# A minibinder against the NADP-dependent 3-hydroxy acid dehydrogenase YdfG

Target, YdfG: MKIAIVTGASSGLGAAFVRRLDALGGLDEIWGVARRGERMEALAAELRTPMRPLALDLTRLESVENLRVLMRAEAPEVAVLVNAAGFGKFGTCAELTLQETCGMIDLNCRAAAALTAAVLPYMGRGSRVLEICSSAAFQPLPGFNVYAATKAFLLRYSRALRWEAAPRGIRVTAVCPGWIRTDFMDVARDTKNGRTVRSFPFAQRPETVARRALRNSRLLAVTTCGLPALVQRVASKFLPHCFIMACWEGLRRA

Starting binder: DFDYKEFMKKNFGVDWDELSPEEQEFMKAFLKLMQEYKEAEKNGGSEEEMKKFAKQFQKLLFA

Structure prediction before any mutation:
């Protein structure tokens, strides 16, 4: 049985990946992982490919262990893994709650790495891993600190994993989009610090990001899927990060 | 004279021709500003000059 696994599948970019994988075809099932099954059931009704909803809270390590047990029992061939589950909260270290800080680390870092490790034994030549990072990974961002740090973790993890998995013919891609028109912006602002960033005028469409990411995952270790993130990637390679942080602070305080 | 296509492909694996004409013009302006910044930095640019660059980059980096 040949499958894809998509985390964060119930909304936003994760749902866009599910729809794109369905459109590409060639899978027996798509396994969607999200906390709530309702949105996944509605999404499943749109697809030609059968979708298996896995209602799991990935901030709990037990959820990853439950997936490991299922994987061992069914031993599927995993053609594509998309780690799209994640969230961000604006705020300085002092402004974030402990739950917000730890929650971002648990979902964006621990869950992604643990899930990747759990799925990797069921992948083979031609299989692809897409780690959903962010352009926030390219540089430090005061007032978006923990989120940016978690995405830098995942970017570095993805690049090293690509090297490790290459002898098995498995391709690993860090997907680093800029702002995307999804619920992410609403969640990121839903904090006592919601006034940190007020506008995202160049938000990308999730369908475009998913399409480009899946195309580029055949060849590239890192993809930005569009201009805004590409600009940040170029800037972060050639400009001092303290200078970039100063530019960011000017925008954040405006 | 600057070969934007080769620069972007060599450093980032980006196919320049997949950018729209508007996106290409934006990237050209950004790369030119980066070049100007690096030249000023190399020549010991003043604190005031560097603050001027920071304002210009604010509009390009996080819009």
């Amino acid at each position: 049985m040949k499958i894809a696994i998509v985390t964060g599948a119930s909304s936003g970019l994760g749902a866009a990946f599910v729809r794109r994988l369905d459109a590409l075809g060639g899978l027996d099932e798509i396994w969607g992982v999200a906390r709530r099954g309702e949105r996944m059931e509605a999404l499943a009704a749109e697809l030609r490919t059968p979708m298996r909803p896995l209602a799991l809270d990935l901030t709990r390590l037990e959820s990853v262990e439950n997936l490991r047990v299922l994987m061992r029992a069914e031993a599927p061939e995993v053609a594509v893994l998309v780690n799209a589950a994640g969230f961000g909260k604006f705020g300085t270290c002092a402004e974030l709650t402990l739950q917000e800080t730890c929650g971002m680390i648990d979902l964006n870092c621990r869950a992604a790495a643990a899930l990747t490790a759990a799925v990797l034994p069921y992948m083979g030549r031609g299989s692809r891993v897409l780690e959903i990072c962010s352009s926030a990974a390219f540089q430090p961002l005061p007032g978006f600190n923990v989120y940016a740090a978690t995405k830098a973790f995942l970017l570095r993890y993805s690049r090293a994993l690509r090297w490790e998995a290459a002898p098995r013919g498995i391709r690993v891609t860090a997907v680093c989009p800029g702002w995307i028109r999804t619920d992410f912006m609403d969640v990121a602002r839903d904090t006592k610090n919601g006034r940190t960033v007020r506008s995202f005028p160049f938000a990308q469409r999730p369908e475009t990001v998913a399409r480009r990411a899946l195309r580029n995952s055949r060849l590239l270790a890192v993809t930005t899927c569009g201009l805004p993130a590409l600009v940040q990637r170029v800037a972060s390679k050639f400009l001092p990060h303290c200078f970039i942080m100063a530019c960011w602070e000017g925008l954040r305080r405006a | 004279d600057f070969d934007y296509k080769e620069f972007m492909k060599k450093n980032f694996g980006v196919d320049w021709d997949e950018l729209s004409p508007e996106e290409q013009e934006f990237m050209k302006a950004f790369l030119k500003l980066m070049q100007e910044y690096k030249e000023a930095e190399k020549n010991g640019g003043s604190e005031e000059e560097m603050k001027k660059f920071a304002k210009q980059f604010q509009k390009l980096l996080f819009a």

All structures here were predicted, and every binding outcome was inferred from them rather than measured.

## The end of helix 3

Round 1 made the changes Gln58Tyr + Ala63Asn. Once they were in place, the binder was predicted to hold the target more loosely than the starting design, which remained the template, the best design so far and the base for the next round. In binder helix 3, Gln58 had rested against target Cys247, Gly250 and Leu251, whereas tyrosine reached only the last two. The binder's terminal Ala63 had grazed target Pro201, and asparagine found no lasting partner. A rigid ring may have fitted poorly at position 58, but either change could have been responsible.

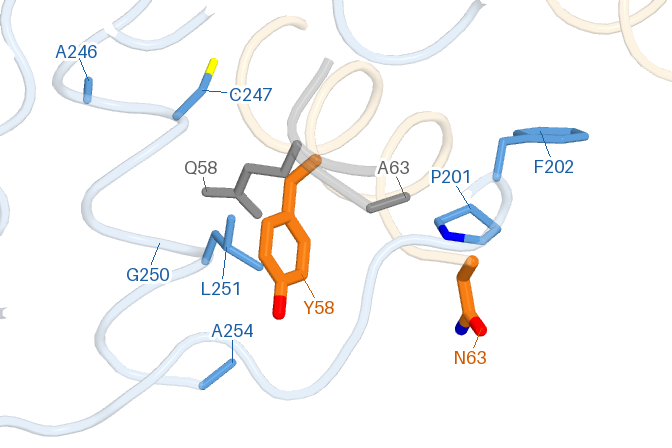
Gln58Tyr + Ala63Asn near target Pro201, Cys247, Gly250 and Leu251, with old side chains in gray, new ones in orange and target residues in blue. Here and below, any dashes link polar atoms that lie close in one sampled model; the description keeps to bonds found in a majority of the models.

Round 2 assessed Gln58Lys, and modelled binding was about as strong as the template's. Lysine stayed against target Gly250 but gave up Cys247 and Leu251. Shedding these contacts at no clear cost suggested that the glutamine contributed little through them, and that losing Cys247 was not enough to explain round 1. The template kept Gln58.

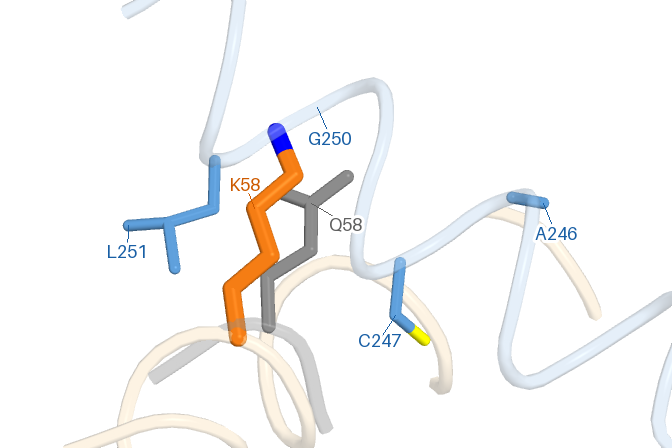
Gln58Lys beside target Ala246, Cys247, Gly250 and Leu251.

## The nonpolar faces of helices 2 and 3

In round 3, the binder with Tyr37Phe roughly matched the template in predicted affinity. Both rings at this helix 2 position lay against target Leu239, Pro240 and Phe243. Phenylalanine is tyrosine without its hydroxyl, so this nonpolar patch apparently had little use for that group. As with every tie, the change was not carried forward.

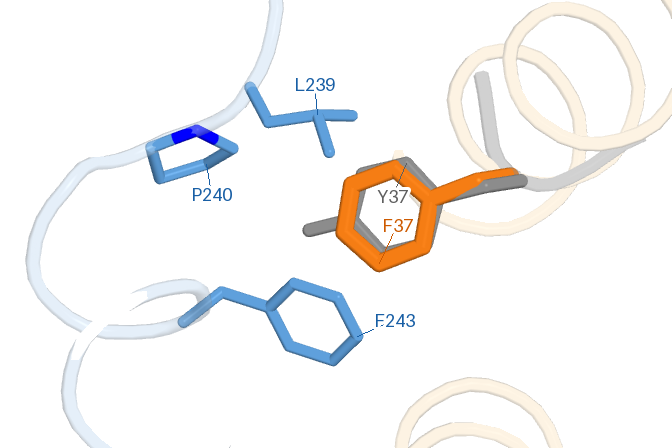
Tyr37Phe with target Leu239, Pro240 and Phe243.

The Phe26His variant of round 4 was expected to bind on par with the template. Phe26, in binder helix 2, had touched target Leu227 and Val231. The smaller, more polar histidine kept Leu227 and exchanged Val231 for target Phe202. The new ring neighbor may have made up for the lost valine contact.

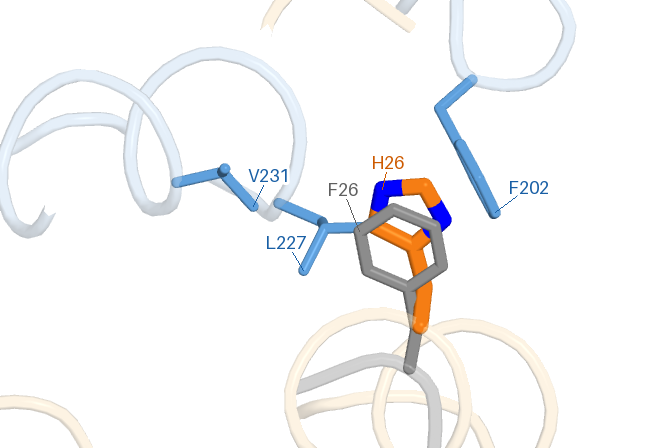
Phe26His among target Phe202, Leu227 and Val231.

When the binder was given Ala54Lys in round 5, it was computed to bind about as strongly as before. Alanine in helix 3 had reached only target Phe243, while lysine extended to Ala246 and Cys247 as well. Lysine's methylene groups can lie along a nonpolar surface, but ordering a flexible, charged chain there has a cost, which perhaps offset the wider contact.

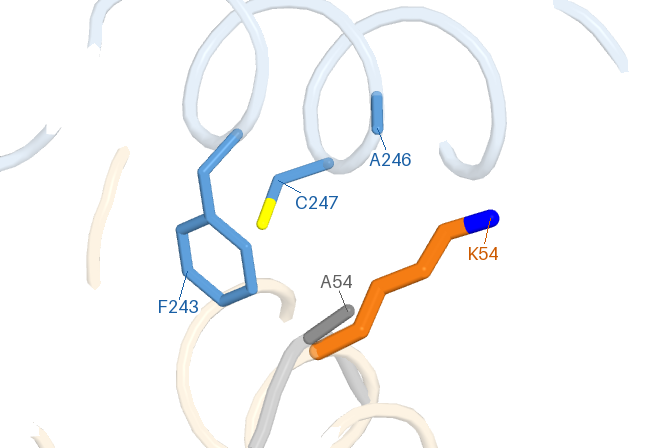
Ala54Lys next to target Phe243, Ala246 and Cys247.

As a result of Met34Ile in round 6, predicted affinity increased, and this variant became the template. Met34, in binder helix 2, had contacted target Val234, Phe238 and Leu239. Isoleucine kept only Phe238 and Leu239, so broader contact could not explain the gain. One possibility is that the branched side chain, having fewer rotatable bonds than methionine, gave up less freedom on settling against this hydrophobic patch.

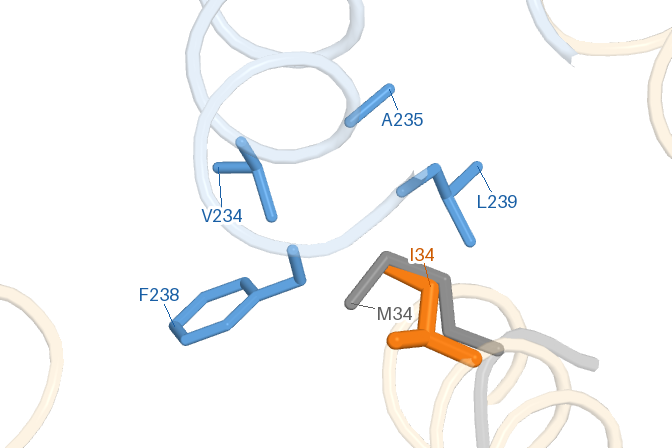
Met34Ile with target Val234, Ala235, Phe238 and Leu239.

Once Phe57Val was introduced in round 7, the binder was predicted to bind more loosely, and the template kept Phe57. That ring in helix 3 had spanned target Leu239 and Phe243. Valine retained Phe243 and picked up target Cys247 but lost Leu239, while binder Leu61 came against target Val231 and Gln232. The new contacts apparently did not compensate, suggesting that position 57 needed a side chain long enough to reach Leu239.

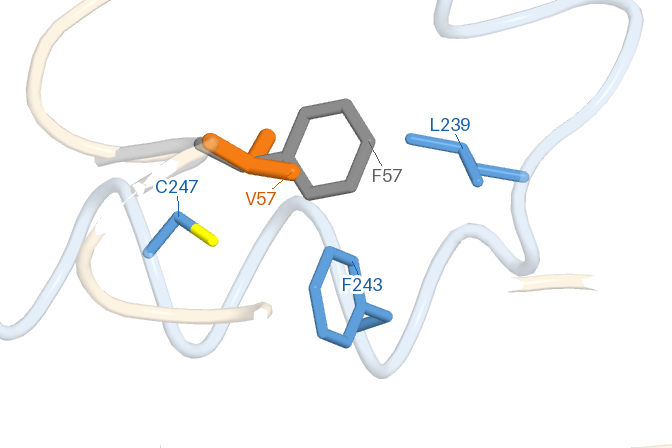
Phe57Val beside target Leu239, Phe243 and Cys247.

## The C-terminus and the charged positions

Round 8 examined Lys38Phe + Phe62Ile. Modelled binding was far weaker than the template's, and the pair was discarded. Lys38, in binder helix 2, had donated a hydrogen bond to the backbone of target Phe238. A phenylalanine side chain has no donor, and it simply leaned on target Phe238 and Leu239. In helix 3, binder Phe62 had nestled among target Leu141, Gln232, Ile244, Trp248 and Leu251, of which the smaller isoleucine retained only Leu251. Both the missing hydrogen bond and the vacated, mostly hydrophobic site were plausible causes, and this round could not separate them.

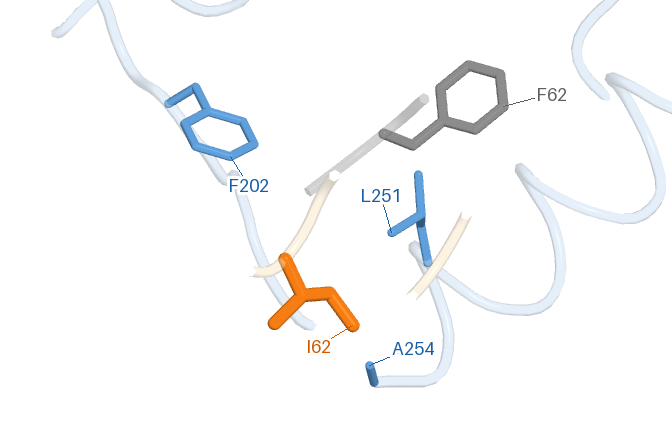
Phe62Ile near target Phe202, Leu251 and Ala254, with the old binder superimposed on the new pose.

In round 9, the binder with Ala63Gly was predicted to roughly equal the template. Alanine had only brushed target Pro201 and Phe202, and glycine brushed Arg198 instead. Elsewhere, binder Phe12 gained target Leu230, binder Gln58 lost target Cys247, and binder Phe62 lost target Leu141 and Ile244. The terminal methyl group seemed dispensable, and so did part of the packing around Phe62.

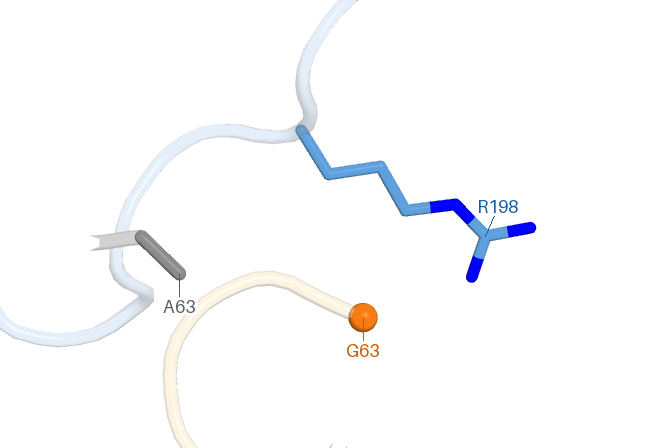
Ala63Gly near target Arg198, with the old binder overlaid on the new pose.

The Glu18Asp + Glu48Asp variant of round 10 was expected to bind much like the template. Each change shortened an acidic side chain by one methylene group. From its loop, binder residue 18 formed a salt bridge with target Arg215 at either length, while residue 48 in binder helix 3 made no stable contact before or after. Because the charge was preserved, the round left open how much the salt bridge itself was worth.

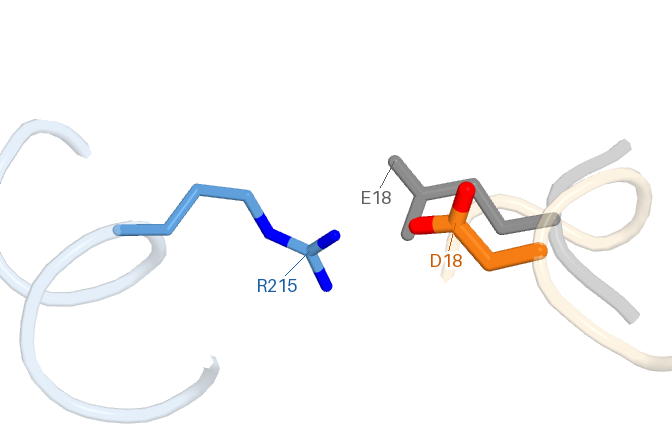
Glu18Asp with target Arg215.

When Glu41Asp was made in round 11, computed binding stayed about the same. Glu41, in binder helix 2, had skimmed target Pro240, and the shorter aspartate had no persistent contact. The hydrogen bond from binder Lys38 to the backbone of target Phe238 also disappeared. Its loss at no clear cost pointed toward Phe62Ile as the greater problem in round 8, although a bulky ring at position 38 could have done harm of its own.

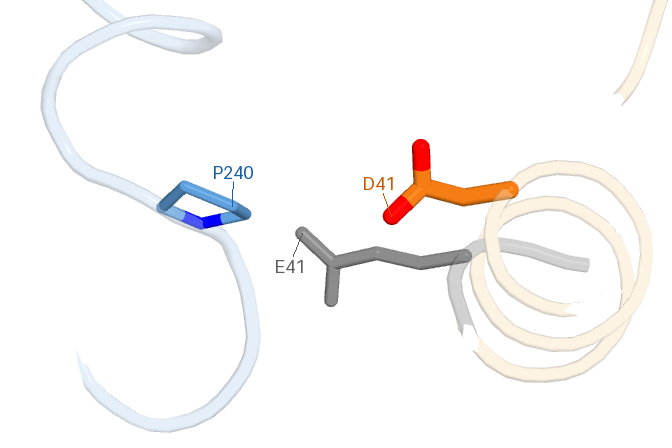
Glu41Asp near target Pro240.

## Position 54 and the target surface around Phe243

As a result of Glu23Leu + Ala54Leu in round 12, predicted affinity fell sharply, and neither change was kept. In binder helix 2, residue 23 touched target Leu227 as either glutamate or leucine. Binder Leu54 added target Ala246 and Cys247 to the Phe243 contact that alanine had made. Around them, binder Met27 moved from target Leu230 to Leu227, binder Phe12 gained target Leu230, and binder Gln58 lost target Cys247 and Leu251. These shifts hinted at altered seating of the helices, but they neither explained the size of the drop nor assigned it to one change.

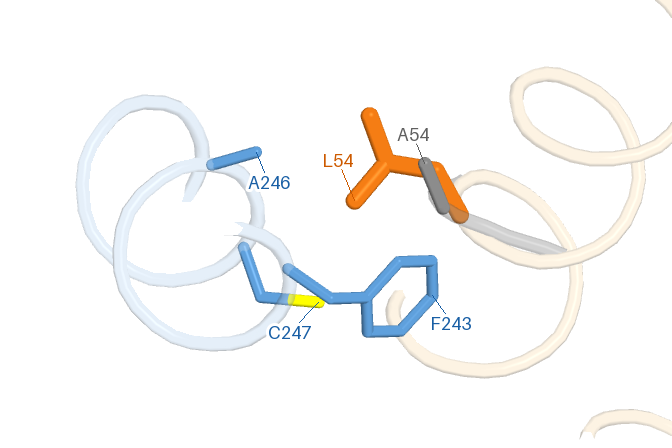
Ala54Leu beside target Phe243, Ala246 and Cys247.

Once Ala54Ile + Gln58Gly was introduced in round 13, the binder was predicted to bind more tightly, and both changes joined Ile34 in the template. Binder Ile54 covered target Phe243, Ala246 and Cys247, where alanine had met only the first. Gly58 kept just a faint touch on target Cys247 and Leu251 in place of glutamine's fuller packing. Binder Leu61 gained contact with target Val231 and a backbone hydrogen bond to target Gln232, and binder Lys38 settled against target Phe238.

Lysine, leucine and isoleucine at position 54 had all reached the same target residues, in variants with very different outcomes, so that reach alone was no explanation. Removing the side chain at 58, one helical turn away, may have let helix 3 sit closer while accommodating a larger residue at 54. Neither change was tried alone, so the credit went to the pair.

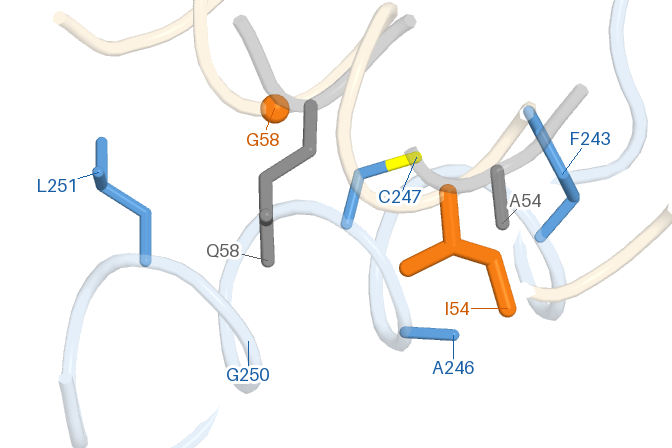
Ala54Ile + Gln58Gly with target Phe243, Ala246, Cys247, Gly250 and Leu251.

## Along the target helix from Leu227 to Phe238

Round 14 assessed Lys38His + Ala63Gly, and modelled binding was about level with the new template's. Histidine preserved the hydrogen bond to the backbone of target Phe238 but lost lysine's packing against that residue. Binder Ala63 had by now come to rest on target Leu251, whereas glycine only grazed Leu251 and Pro201. Binder Met27 gained target Val231. Neither change was kept.

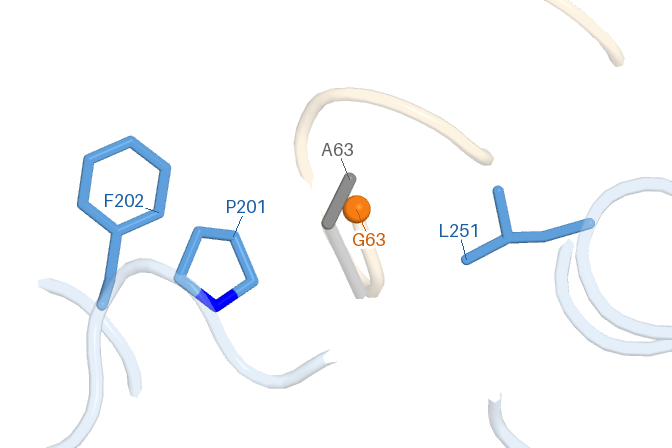
Ala63Gly near target Pro201, Phe202 and Leu251.

In round 15, the binder with Lys38His alone approximately matched the template in predicted affinity. Again the hydrogen bond to target Phe238 survived and the packing did not. Histidine's ring can donate a hydrogen bond much as lysine's amino group does, which may have made it an adequate substitute. This also made it unlikely that round 14 had concealed two large, opposing effects.

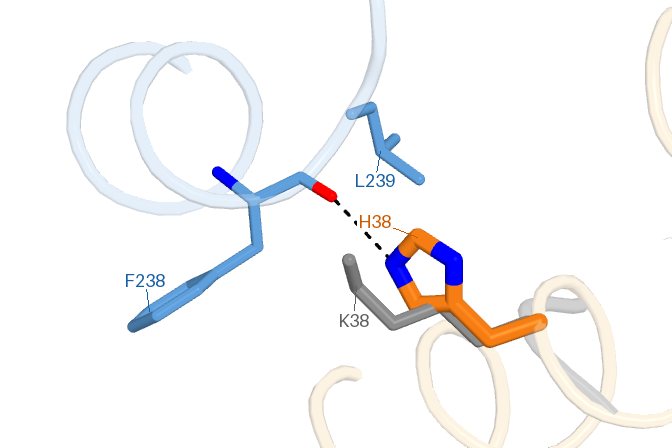
Lys38His beside target Phe238 and Leu239.

The Phe57Met + Leu61Ile variant of round 16 was expected to bind comparably to the template, which stayed as it was. Like phenylalanine, methionine reached both target Leu239 and Phe243. At binder position 61, isoleucine kept leucine's packing on target Gln232 and Ala235 but lost Val231 and the backbone hydrogen bond to Gln232. Binder Met27 picked up target Val231, and binder Ala63 left target Leu251. Set beside the valine of round 7, this suggested that hydrophobic reach mattered more than aromaticity at position 57, though the template and the accompanying change differed.

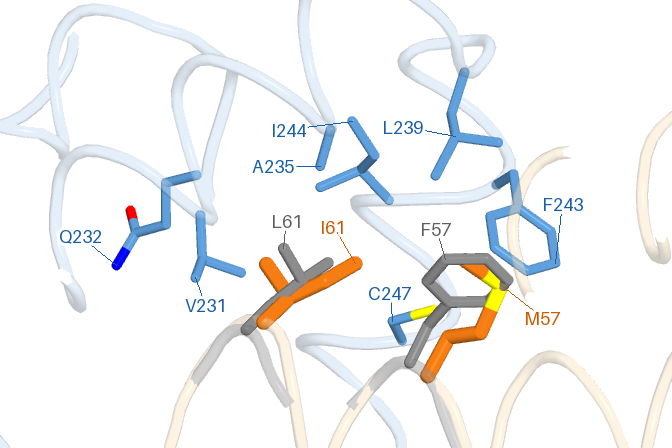
Phe57Met + Leu61Ile among target Val231, Gln232, Ala235, Leu239 and Phe243.

When Phe26His was applied to the current template in round 17, the binder was computed to bind less strongly, so Phe26 stayed. As in round 4, histidine held target Leu227 and lost Val231, but this time it did not gain target Phe202. That residue instead met binder Ala63, which left target Leu251, while binder Met27 gained target Val231. Histidine may have been tolerable only when it found a replacement contact of its own. A change that was neutral on one template did not stay neutral on another.

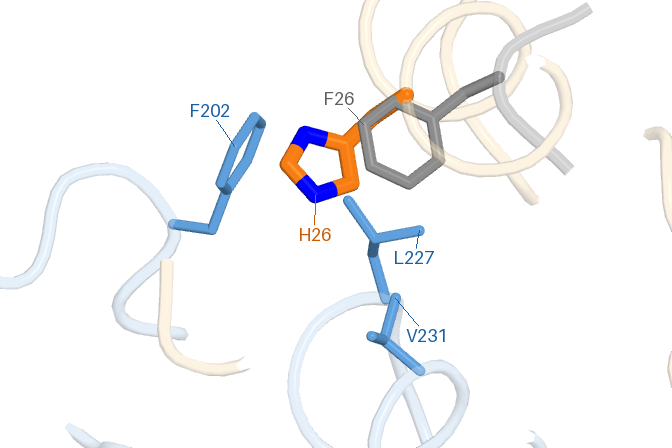
Phe26His with target Phe202, Leu227 and Val231.

## The whole interface

The best design came from round 13 and carried Met34Ile + Ala54Ile + Gln58Gly. It was predicted to bind far better than the starting design, and its interface was modelled with confidence.

Final binder: DFDYKEFMKKNFGVDWDELSPEEQEFMKAFLKLIQEYKEAEKNGGSEEEMKKFIKQFGKLLFA

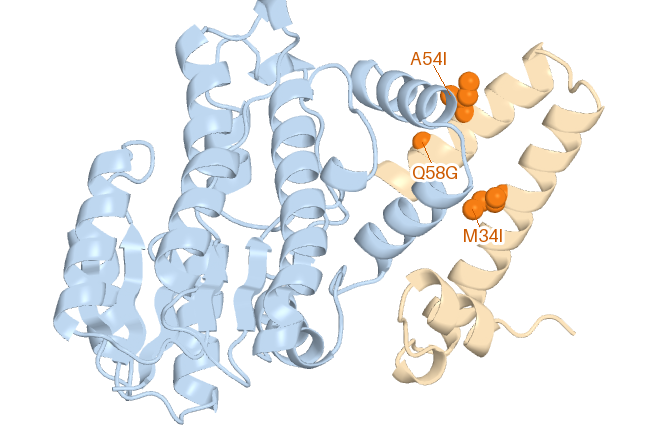
The final complex, with the target in pale blue, the binder in pale orange and the changes Met34Ile + Ala54Ile + Gln58Gly marked by orange spheres.

The predictions favored broad hydrophobic coverage of the target from Leu227 to Leu251. In helix 1 and the following loop, binder Phe7, Met8, Phe12 and Val14 together covered target Leu230, Val234 and Phe238. In helix 2, binder Phe26, Met27, Phe30, Ile34 and Tyr37 ran from target Leu227 to Phe243. In helix 3, binder Phe53, Ile54 and Phe57 gathered around target Phe243, binder Leu61 met target Val231 and Ala235, and binder Phe62 sat by target Leu141, Ile244 and Trp248. Several of these positions, including all those in helix 1, were never varied, so their importance rested on the modelled contacts alone.

Among the binder positions tested, the predictions favored isoleucine over methionine at 34, isoleucine at 54 together with glycine at 58, a long hydrophobic side chain at 57, and phenylalanine at 26 and probably at 62. They accepted either tyrosine or phenylalanine at 37, either acid at 18, and lysine or histidine as the donor at 38, along with small trims at 41, 48 and 63. They disfavored valine at 57, histidine at 26 in the final template, and Gln58Tyr + Ala63Asn, and they weighed most heavily against Lys38Phe + Phe62Ile and Glu23Leu + Ala54Leu. On this largely nonpolar surface, the predictions appeared to reward side chains whose shapes fitted together more than added bulk or hydrophobicity.